# Changes to an antibody Fv modelled against a bacterial DUF3343 domain-containing protein

Target, a DUF3343 domain-containing protein: MESNVLYLFKNTRAVILAQKSIIKLNLKCLIIPVPRTISSECGMCIETKKSNEELIDKTLDELGIYYHKK

Starting Fv, numbered sequentially along each chain: VH: QVQLVQSGAEVKETGESLNISCKVSGNISIYDWISWVRQMPGNGLEWMGRINPNDGDTNYRPSFQGHVTISADKSTSTAYLQWRSLKASDTAMYYCARGDPLFLPGSPFVIGLDIWGQGTMVTVSS VL: EIVMTQSPLTLPVTPGAPASISCRSSQSLLDSFGLNFLDWYLQKPGQSPQLLIYLASIRESGVPDRFSGSGSGTDFTLKISRVEAEDVGVYYCMQSLNGPDFGQGTRLEIK

Predicted starting complex, target first:
Amino acid sequence: MESNVLYLFKNTRAVILAQKSIIKLNLKCLIIPVPRTISSECGMCIETKKSNEELIDKTLDELGIYYHKK
Amino acid sequence: QVQLVQSGAEVKETGESLNISCKVSGNISIYDWISWVRQMPGNGLEWMGRINPNDGDTNYRPSFQGHVTISADKSTSTAYLQWRSLKASDTAMYYCARGDPLFLPGSPFVIGLDIWGQGTMVTVSS
Amino acid sequence: EIVMTQSPLTLPVTPGAPASISCRSSQSLLDSFGLNFLDWYLQKPGQSPQLLIYLASIRESGVPDRFSGSGSGTDFTLKISRVEAEDVGVYYCMQSLNGPDFGQGTRLEIK
Repeated sequence: MESNVLYLFKNTRAVILAQKSIIKLNLKCLIIPVPRTISSECGMCIETKKSNEELIDKTLDELGIYYHKK
Repeated sequence: QVQLVQSGAEVKETGESLNISCKVSGNISIYDWISWVRQMPGNGLEWMGRINPNDGDTNYRPSFQGHVTISADKSTSTAYLQWRSLKASDTAMYYCARGDPLFLPGSPFVIGLDIWGQGTMVTVSS
Repeated sequence: EIVMTQSPLTLPVTPGAPASISCRSSQSLLDSFGLNFLDWYLQKPGQSPQLLIYLASIRESGVPDRFSGSGSGTDFTLKISRVEAEDVGVYYCMQSLNGPDFGQGTRLEIK
């Protein structure tokens, strides 16, 4: 069953840089506000399909961009 | 890595047609946009329009709508700027430039023209 | 459609001194997500423009950290902490929120 995964970052700059790297993989993603169920603070995260997870993880790790998944 | 290589300088007369090109080499994303930017002699930069070469989606500055055509050939990774009938006021340097999308809810935005072609000088005499 | 106004139009600077360029937009460039859609470009003599800063404050890869961008809404600033000879050229701001518009340019000169 295909579902989505959220990538959470320390700040807006990290979100923007992460999306730029994901786009270069020709993968679809969307920047959205962090859901209130996860955090009461304002912020942005990246939503993408779970099937993209392995390639995105590898890419973000190689670039040294820290992230958490939900 | 990614380079934008433009076609050579053109010397034309008013009323002639013209098609100039911008070939993308290297690893371009299917989501990337190519903009055209005009610089008239002694003047600043003016954005004309953009295209996503993968799907052909195109946006024009209203003042250029109907005066130029922006197109692309996906198979050759080439964007084009075309005039059906040149005017003397079309004398300018023309740049192509790549911009990344920013995917937010709603329409995508294009941010940062991060890679530019070398420019194509077009001279139109009357 | 958005008028972008830069000041000054010409900026003579002593080598090693700081420089500051202002860009004002006729409409807010701040979107509903808190991003400011404002870029800074440098066109060195005889060259194509190059991106320095995007989204008001994010430095493009390879751009020296003496360049910084700040501002929000309608008022934006590009700062160069120590001007070098290679920084000579024309600086443009550009809004990218709605059908891009460039400012008229600021020519930075070494005096």

All structures and binding outcomes described here were computed, not measured.

## 1. Heavy 104 and light 54

The first design changed L to K at heavy position 104 and Y to F at light position 54. It was predicted to bind far worse than the starting Fv, which remained the current lead. Heavy L104, in CDR-H3, had rested against target I31, and light framework residue Y54 against target K20. The variant could not be placed reliably, so neither a charge beside I31 nor the missing hydroxyl could be singled out.

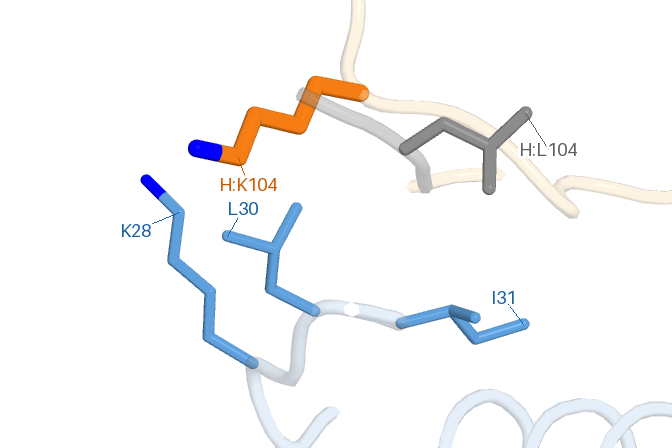
Heavy L to K at position 104, overlaid on the earlier pose near target K28, L30 and I31, with the old side chain gray, the new one orange and target residues blue. Only one of the repeated predictions is pictured each time, with dashes for its possible hydrogen bonds; the text counts only contacts that most of the models share.

## 2. Light 58

Changing I to D at light position 58 had a strongly negative predicted effect. This CDR-L2 residue had lain against I16 on the target helix, and no dependable complex emerged without it. A carboxylate was probably a poor partner for that nonpolar side chain.

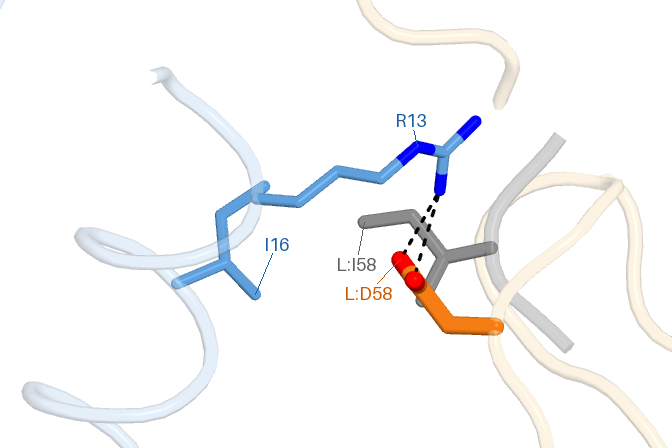
Light I to D at position 58, with target R13 and I16.

## 3. Heavy 104

With L to F at heavy position 104, predicted binding was essentially unchanged, and the lead stood. The ring kept the hydrophobic contact with target I31. Heavy P105 gained packing against target I32, perhaps offsetting packing lost by heavy S29, L102 and F103.

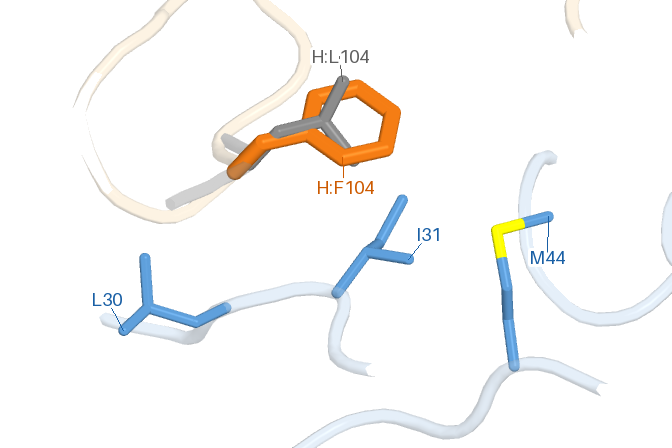
Heavy L to F at position 104, with target L30, I31 and M44.

## 4. Heavy 32 and 103

D to E at heavy position 32 and F to I at heavy position 103 produced a much poorer predicted binder. Position 32 had only grazed target I23. Heavy I103 preserved the backbone hydrogen bonds to target Q19 and I31 but no longer reached I23, and CDR-H1 lost packing against target N26 and L27. The shorter side chain may have been responsible, though it was not tested alone.

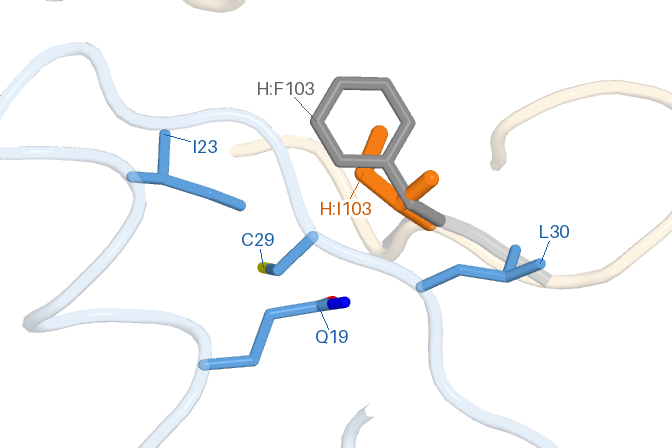
Heavy F to I at position 103, with target Q19, I23, C29 and L30.

## 5. Heavy 30 and 104

This design combined I to K at heavy position 30 with L to Y at heavy position 104, and was predicted to bind worse. Heavy K30 retained the packing and backbone hydrogen bond with target N26, and heavy Y104 still met target I31. Heavy F103 lost packing against target Q19, but that had also happened without penalty in design 3, so the contacts left the decline unexplained.

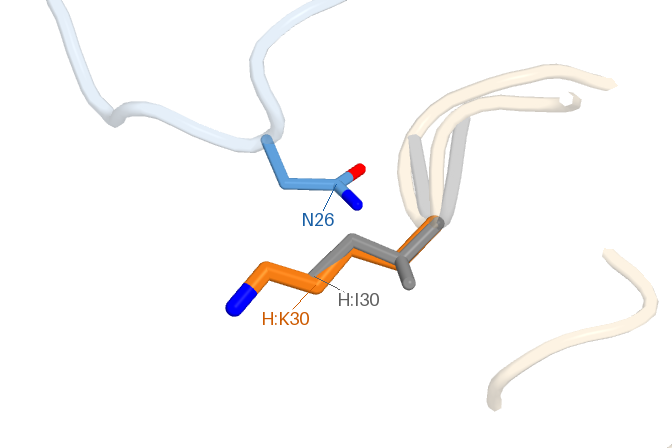
Heavy I to K at position 30, with target N26.

## 6. Heavy 31, 32 and 98 and light 35

The heavy chain received Y to L at position 31, D to Y at position 32 and R to N at position 98, and the light chain L to P at position 35. The predicted effect was strongly negative, with no trustworthy binding geometry. Heavy Y31 had covered target I23, N26 and L27, and light L35 had touched target M44. Disturbing these contacts may have outweighed any benefit of removing heavy R98's positive charge near target K24.

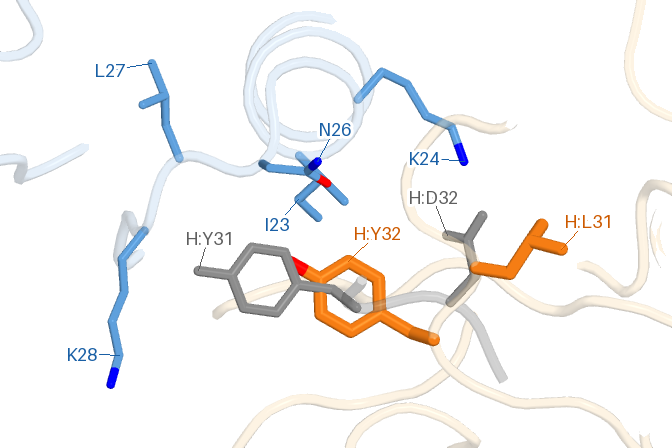
Heavy Y to L at position 31 and D to Y at position 32, overlaid on the earlier pose near target I23, K24, N26, L27 and K28.

## 7. Heavy 28 and 105

I to L at heavy position 28 and P to R at heavy position 105 gave a better predicted binder, which became the current lead. Position 28 had no lasting target contact in either form. Where proline had merely brushed the target strand, heavy R105 lay against L30 and I32 and formed a backbone hydrogen bond with I31. Unlike proline, arginine has a backbone NH to donate, a plausible though unisolated source of the gain. Light F33 also reached target I31, while heavy F103 gave up packing against target Q19 and L30.

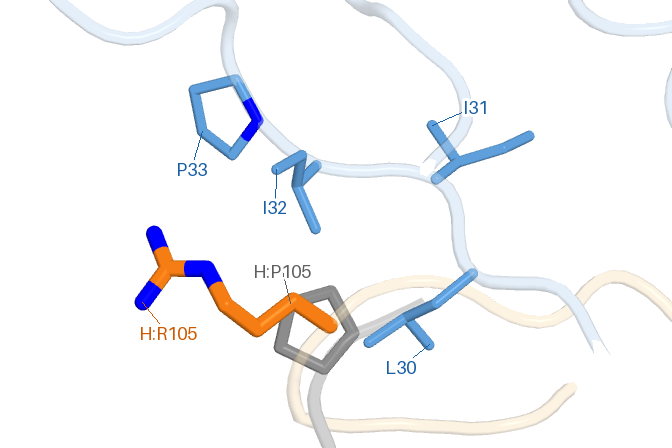
Heavy P to R at position 105, with target L30, I31, I32 and P33.

## 8. Heavy 101 and light 58

Pairing P to L at heavy position 101 with I to D at light position 58 made predicted binding much worse and left the pose unresolved. In the lead, heavy P101 had touched target I23, and light I58 target R13 and I16. The aspartate had already been damaging alone, so little could be learned about position 101.

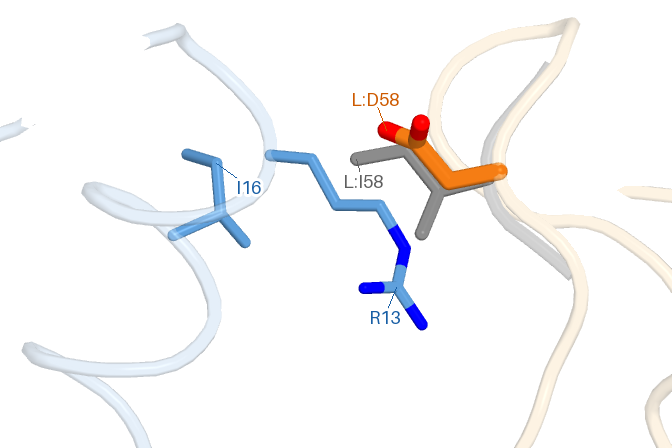
Light I to D at position 58, overlaid on the earlier pose near target R13 and I16.

## 9. Heavy 100

The predicted effect of D to E at heavy position 100 was positive, and this design took over as the current lead. Both acids formed a salt bridge with target K20, but heavy R98 no longer sat close to the like-charged target K24. The longer side chain may have maintained the bridge in an arrangement with less repulsion.

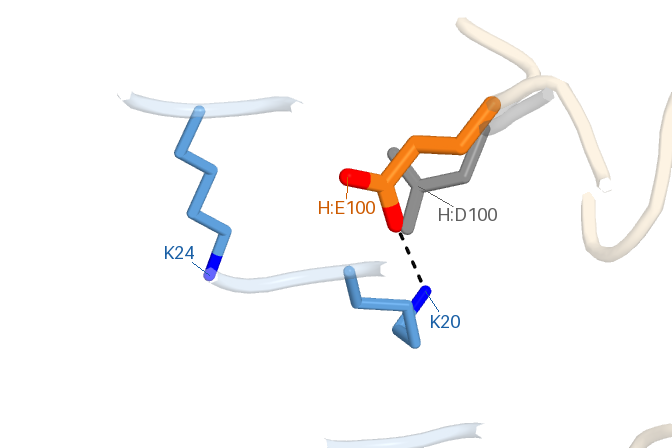
Heavy D to E at position 100, with target K20 and K24.

## 10. Heavy 29, 101, 102 and 104

The heavy-chain changes were S to Y at position 29, P to M at position 101, L to R at position 102 and L to V at position 104. The design was predicted to bind far worse and could not be positioned with confidence. Heavy S29 had hydrogen-bonded to target N26 and the I23 backbone, while the others had met target I23, I16 and I31, respectively. Crowding at position 29 or a charge beside I16 could each have contributed.

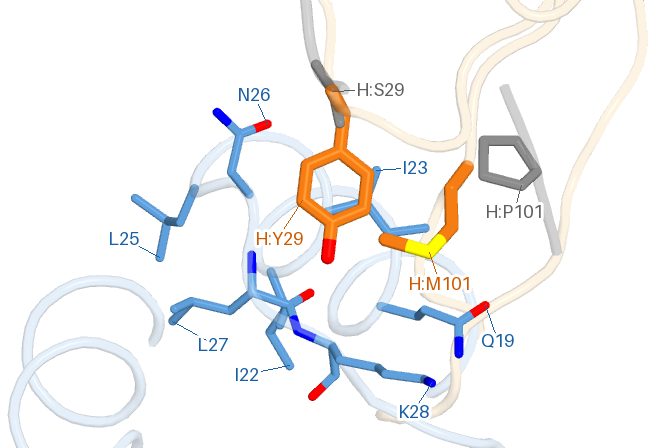
Heavy S to Y at position 29 and P to M at position 101, overlaid on the earlier pose near target Q19, I23, N26 and L27.

## 11. Heavy 104

L to F at heavy position 104, now made in the current lead, yielded a far poorer predicted binder. The ring still met target I31, but light F33 lost that residue and heavy R105 lost target L30. These modest shifts did not readily explain the size of the drop. The contrast with design 3 suggested that the ring's effect depended on the surrounding sequence.

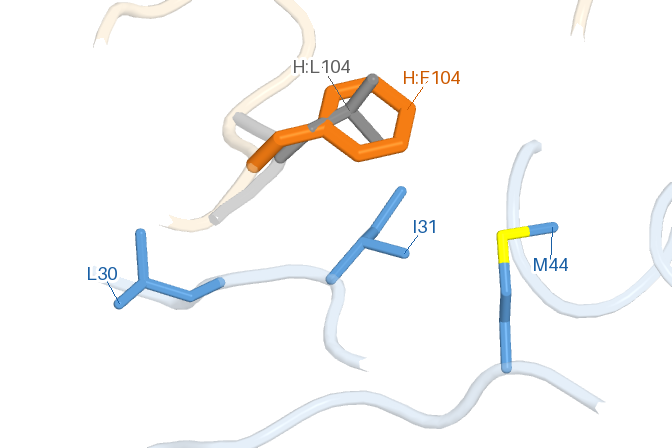
Heavy L to F at position 104, with target L30, I31 and M44.

## 12. Heavy 30, 102 and 103 and light 33

This design carried I to T at heavy position 30, L to I at heavy position 102, F to D at heavy position 103 and F to G at light position 33. Predicted binding fell sharply, and no credible pose remained. Heavy F103 had contacted target I23, and light F33, in CDR-L1, had spanned target I31, I32, P33 and M44. Removing both rings probably cost much hydrophobic contact, although the individual changes could not be separated.

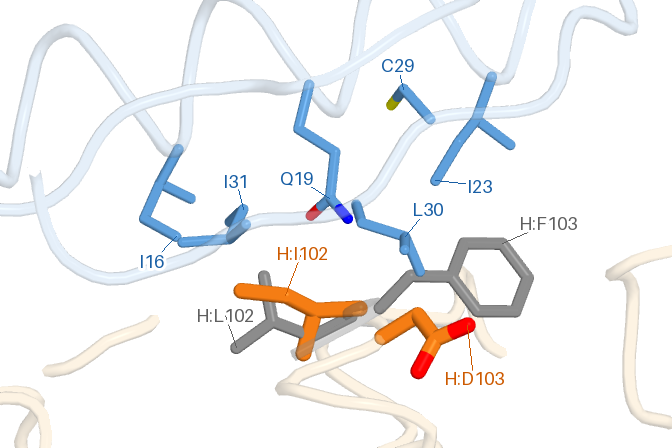
Heavy F to D at position 103 and L to I at position 102, with target I16, Q19, I23, L30 and I31.

## 13. Heavy 102 and 103 and light 54 and 58

Heavy changes of L to Y at position 102 and F to G at position 103 accompanied light changes of Y to F at position 54 and I to M at position 58. The predicted effect was heavily negative, and the placement was uncertain. All the original residues had touched the target helix, at I16, K20 or I23. Glycine may also have loosened the CDR-H3 backbone where it had bonded to target Q19 and I31.

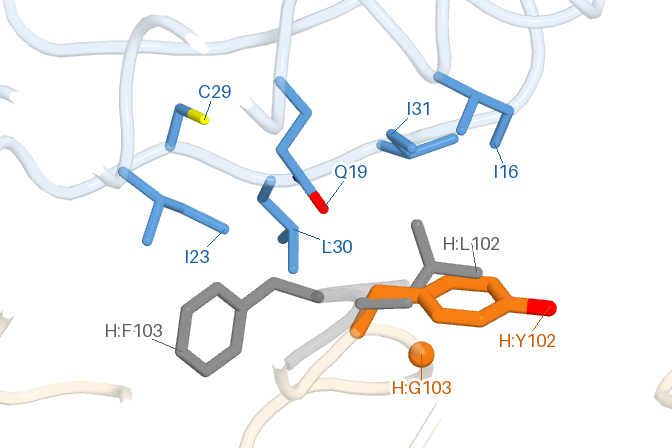
Heavy F to G at position 103 and L to Y at position 102, overlaid on the earlier pose near target I16, Q19, I23 and I31.

## 14. Heavy 104 and 108 and light 30 and 31

L to F at heavy position 104 was combined with P to T at heavy position 108, L to V at light position 30 and D to N at light position 31. The design was predicted to bind better and became the current lead. Heavy F104 met target I31, while the other changed residues made no persistent target contact. Heavy Y31 and F103 gained target K28, and heavy R105 lost target L30. Since F104 alone had been damaging in the same lead, the accompanying changes presumably helped indirectly, perhaps through loop shape.

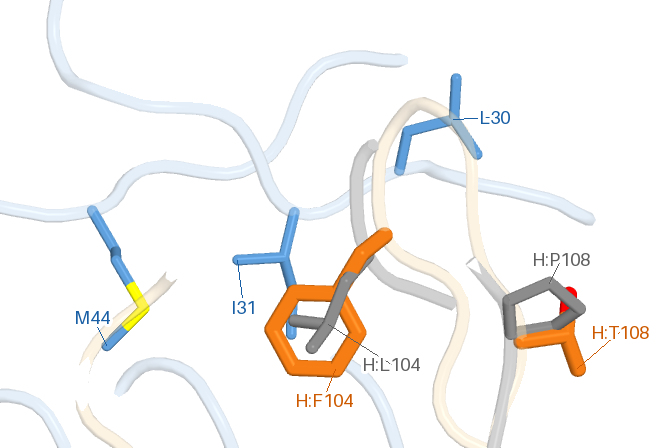
Heavy L to F at position 104 and P to T at position 108, with target L30, I31 and M44.

## 15. Heavy 105 and light 33

R to E at heavy position 105, together with F to P at light position 33, made a poorer predicted binder. In the lead, heavy R105 had formed a salt bridge with target E47. Glutamate kept the backbone bond to target I31 but lost that bridge and the packing against I32, while light P33 retained only target M44. Either the charge reversal or the reduced coverage of the strand could have mattered.

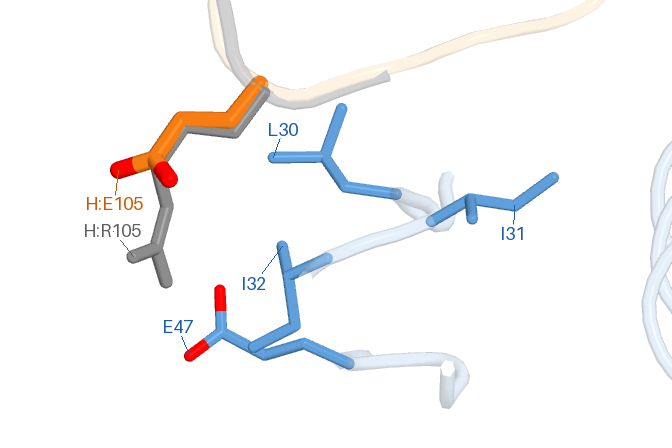
Heavy R to E at position 105, with target L30, I31, I32 and E47.

## 16. Light 33

The predicted effect of F to Y at light position 33 was neutral, and the change was not kept. Tyrosine lost target I31 but still covered I32, P33 and M44, suggesting that either aromatic ring suited this surface.

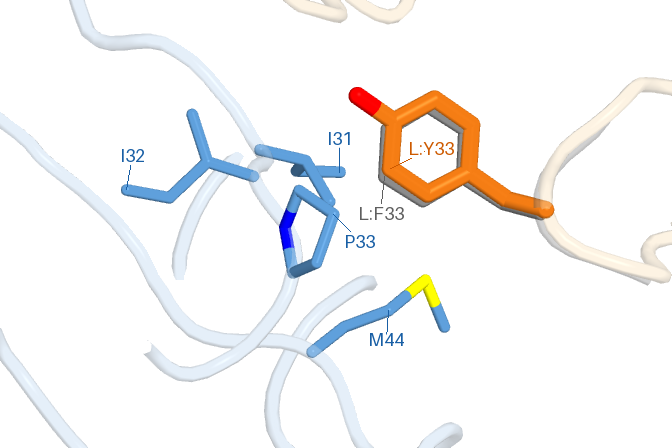
Light F to Y at position 33, with target I31, I32, P33 and M44.

## 17. Heavy 29 and 104

With S to T at heavy position 29 and F to D at heavy position 104, the design was predicted to bind much worse. Heavy T29 lay against target I23 and K24 but lacked serine's hydrogen bonds to I23 and N26. Heavy D104 only skimmed target L30 and I31, and heavy L102 shifted from target I16 to I31. Both the lost hydrogen bonds and an acid facing a hydrophobic strand were plausible causes.

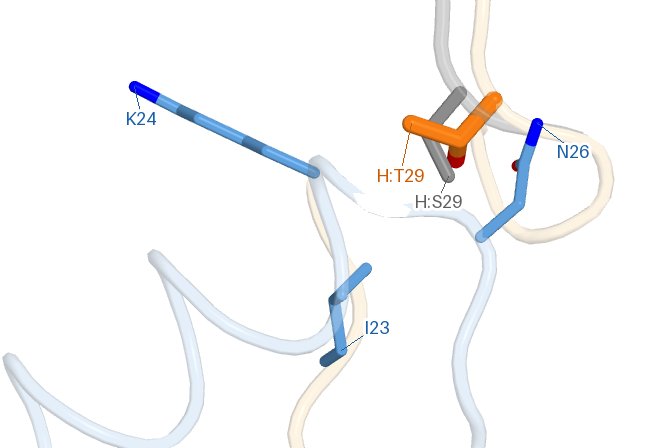
Heavy S to T at position 29, with target I23, K24 and N26.

## The best design and the target's preferences

Design 14 was the best overall, with a confidently modelled interface and far better predicted binding than the start. It carried heavy L28, E100, F104, R105 and T108 and light V30 and N31.

Final sequence: VH: QVQLVQSGAEVKETGESLNISCKVSGNLSIYDWISWVRQMPGNGLEWMGRINPNDGDTNYRPSFQGHVTISADKSTSTAYLQWRSLKASDTAMYYCARGEPLFFRGSTFVIGLDIWGQGTMVTVSS VL: EIVMTQSPLTLPVTPGAPASISCRSSQSLVNSFGLNFLDWYLQKPGQSPQLLIYLASIRESGVPDRFSGSGSGTDFTLKISRVEAEDVGVYYCMQSLNGPDFGQGTRLEIK

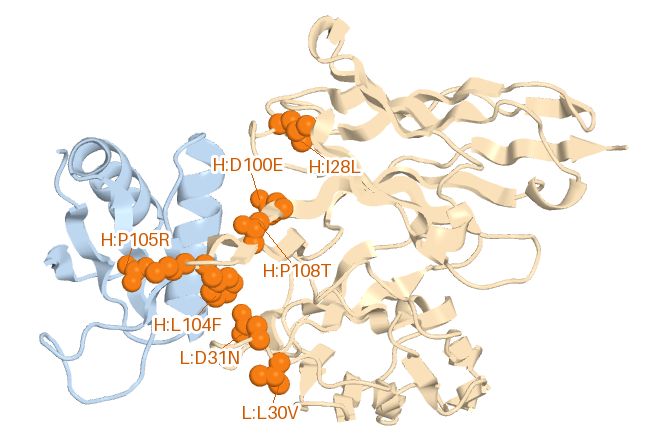
The final complex, with the target pale blue, the binder pale orange and side chains that differ from the start as orange spheres.

Along the target helix, the predictions favored nonpolar side chains at heavy 102 and light 58 against I16, and glutamate at heavy 100 opposite K20. Around target I23 and the adjoining loop, the best design retained a small hydrogen-bonding serine at heavy 29, proline at heavy 101 and aromatic rings at heavy 31 and 103.

Along the target strand, they favored backbone hydrogen bonds from heavy 103 and 105 to I31, arginine at heavy 105 within reach of E47, and F or Y at light 33. Heavy 104 suited a hydrophobic residue, with the choice of L or F depending on the surrounding sequence.

The clearest change to avoid was aspartate at light 58. Designs that put charges at heavy 102 to 104, removed the rings at heavy 103 or light 33, or enlarged heavy S29 were also predicted to bind worse, although those changes were only tested in combination.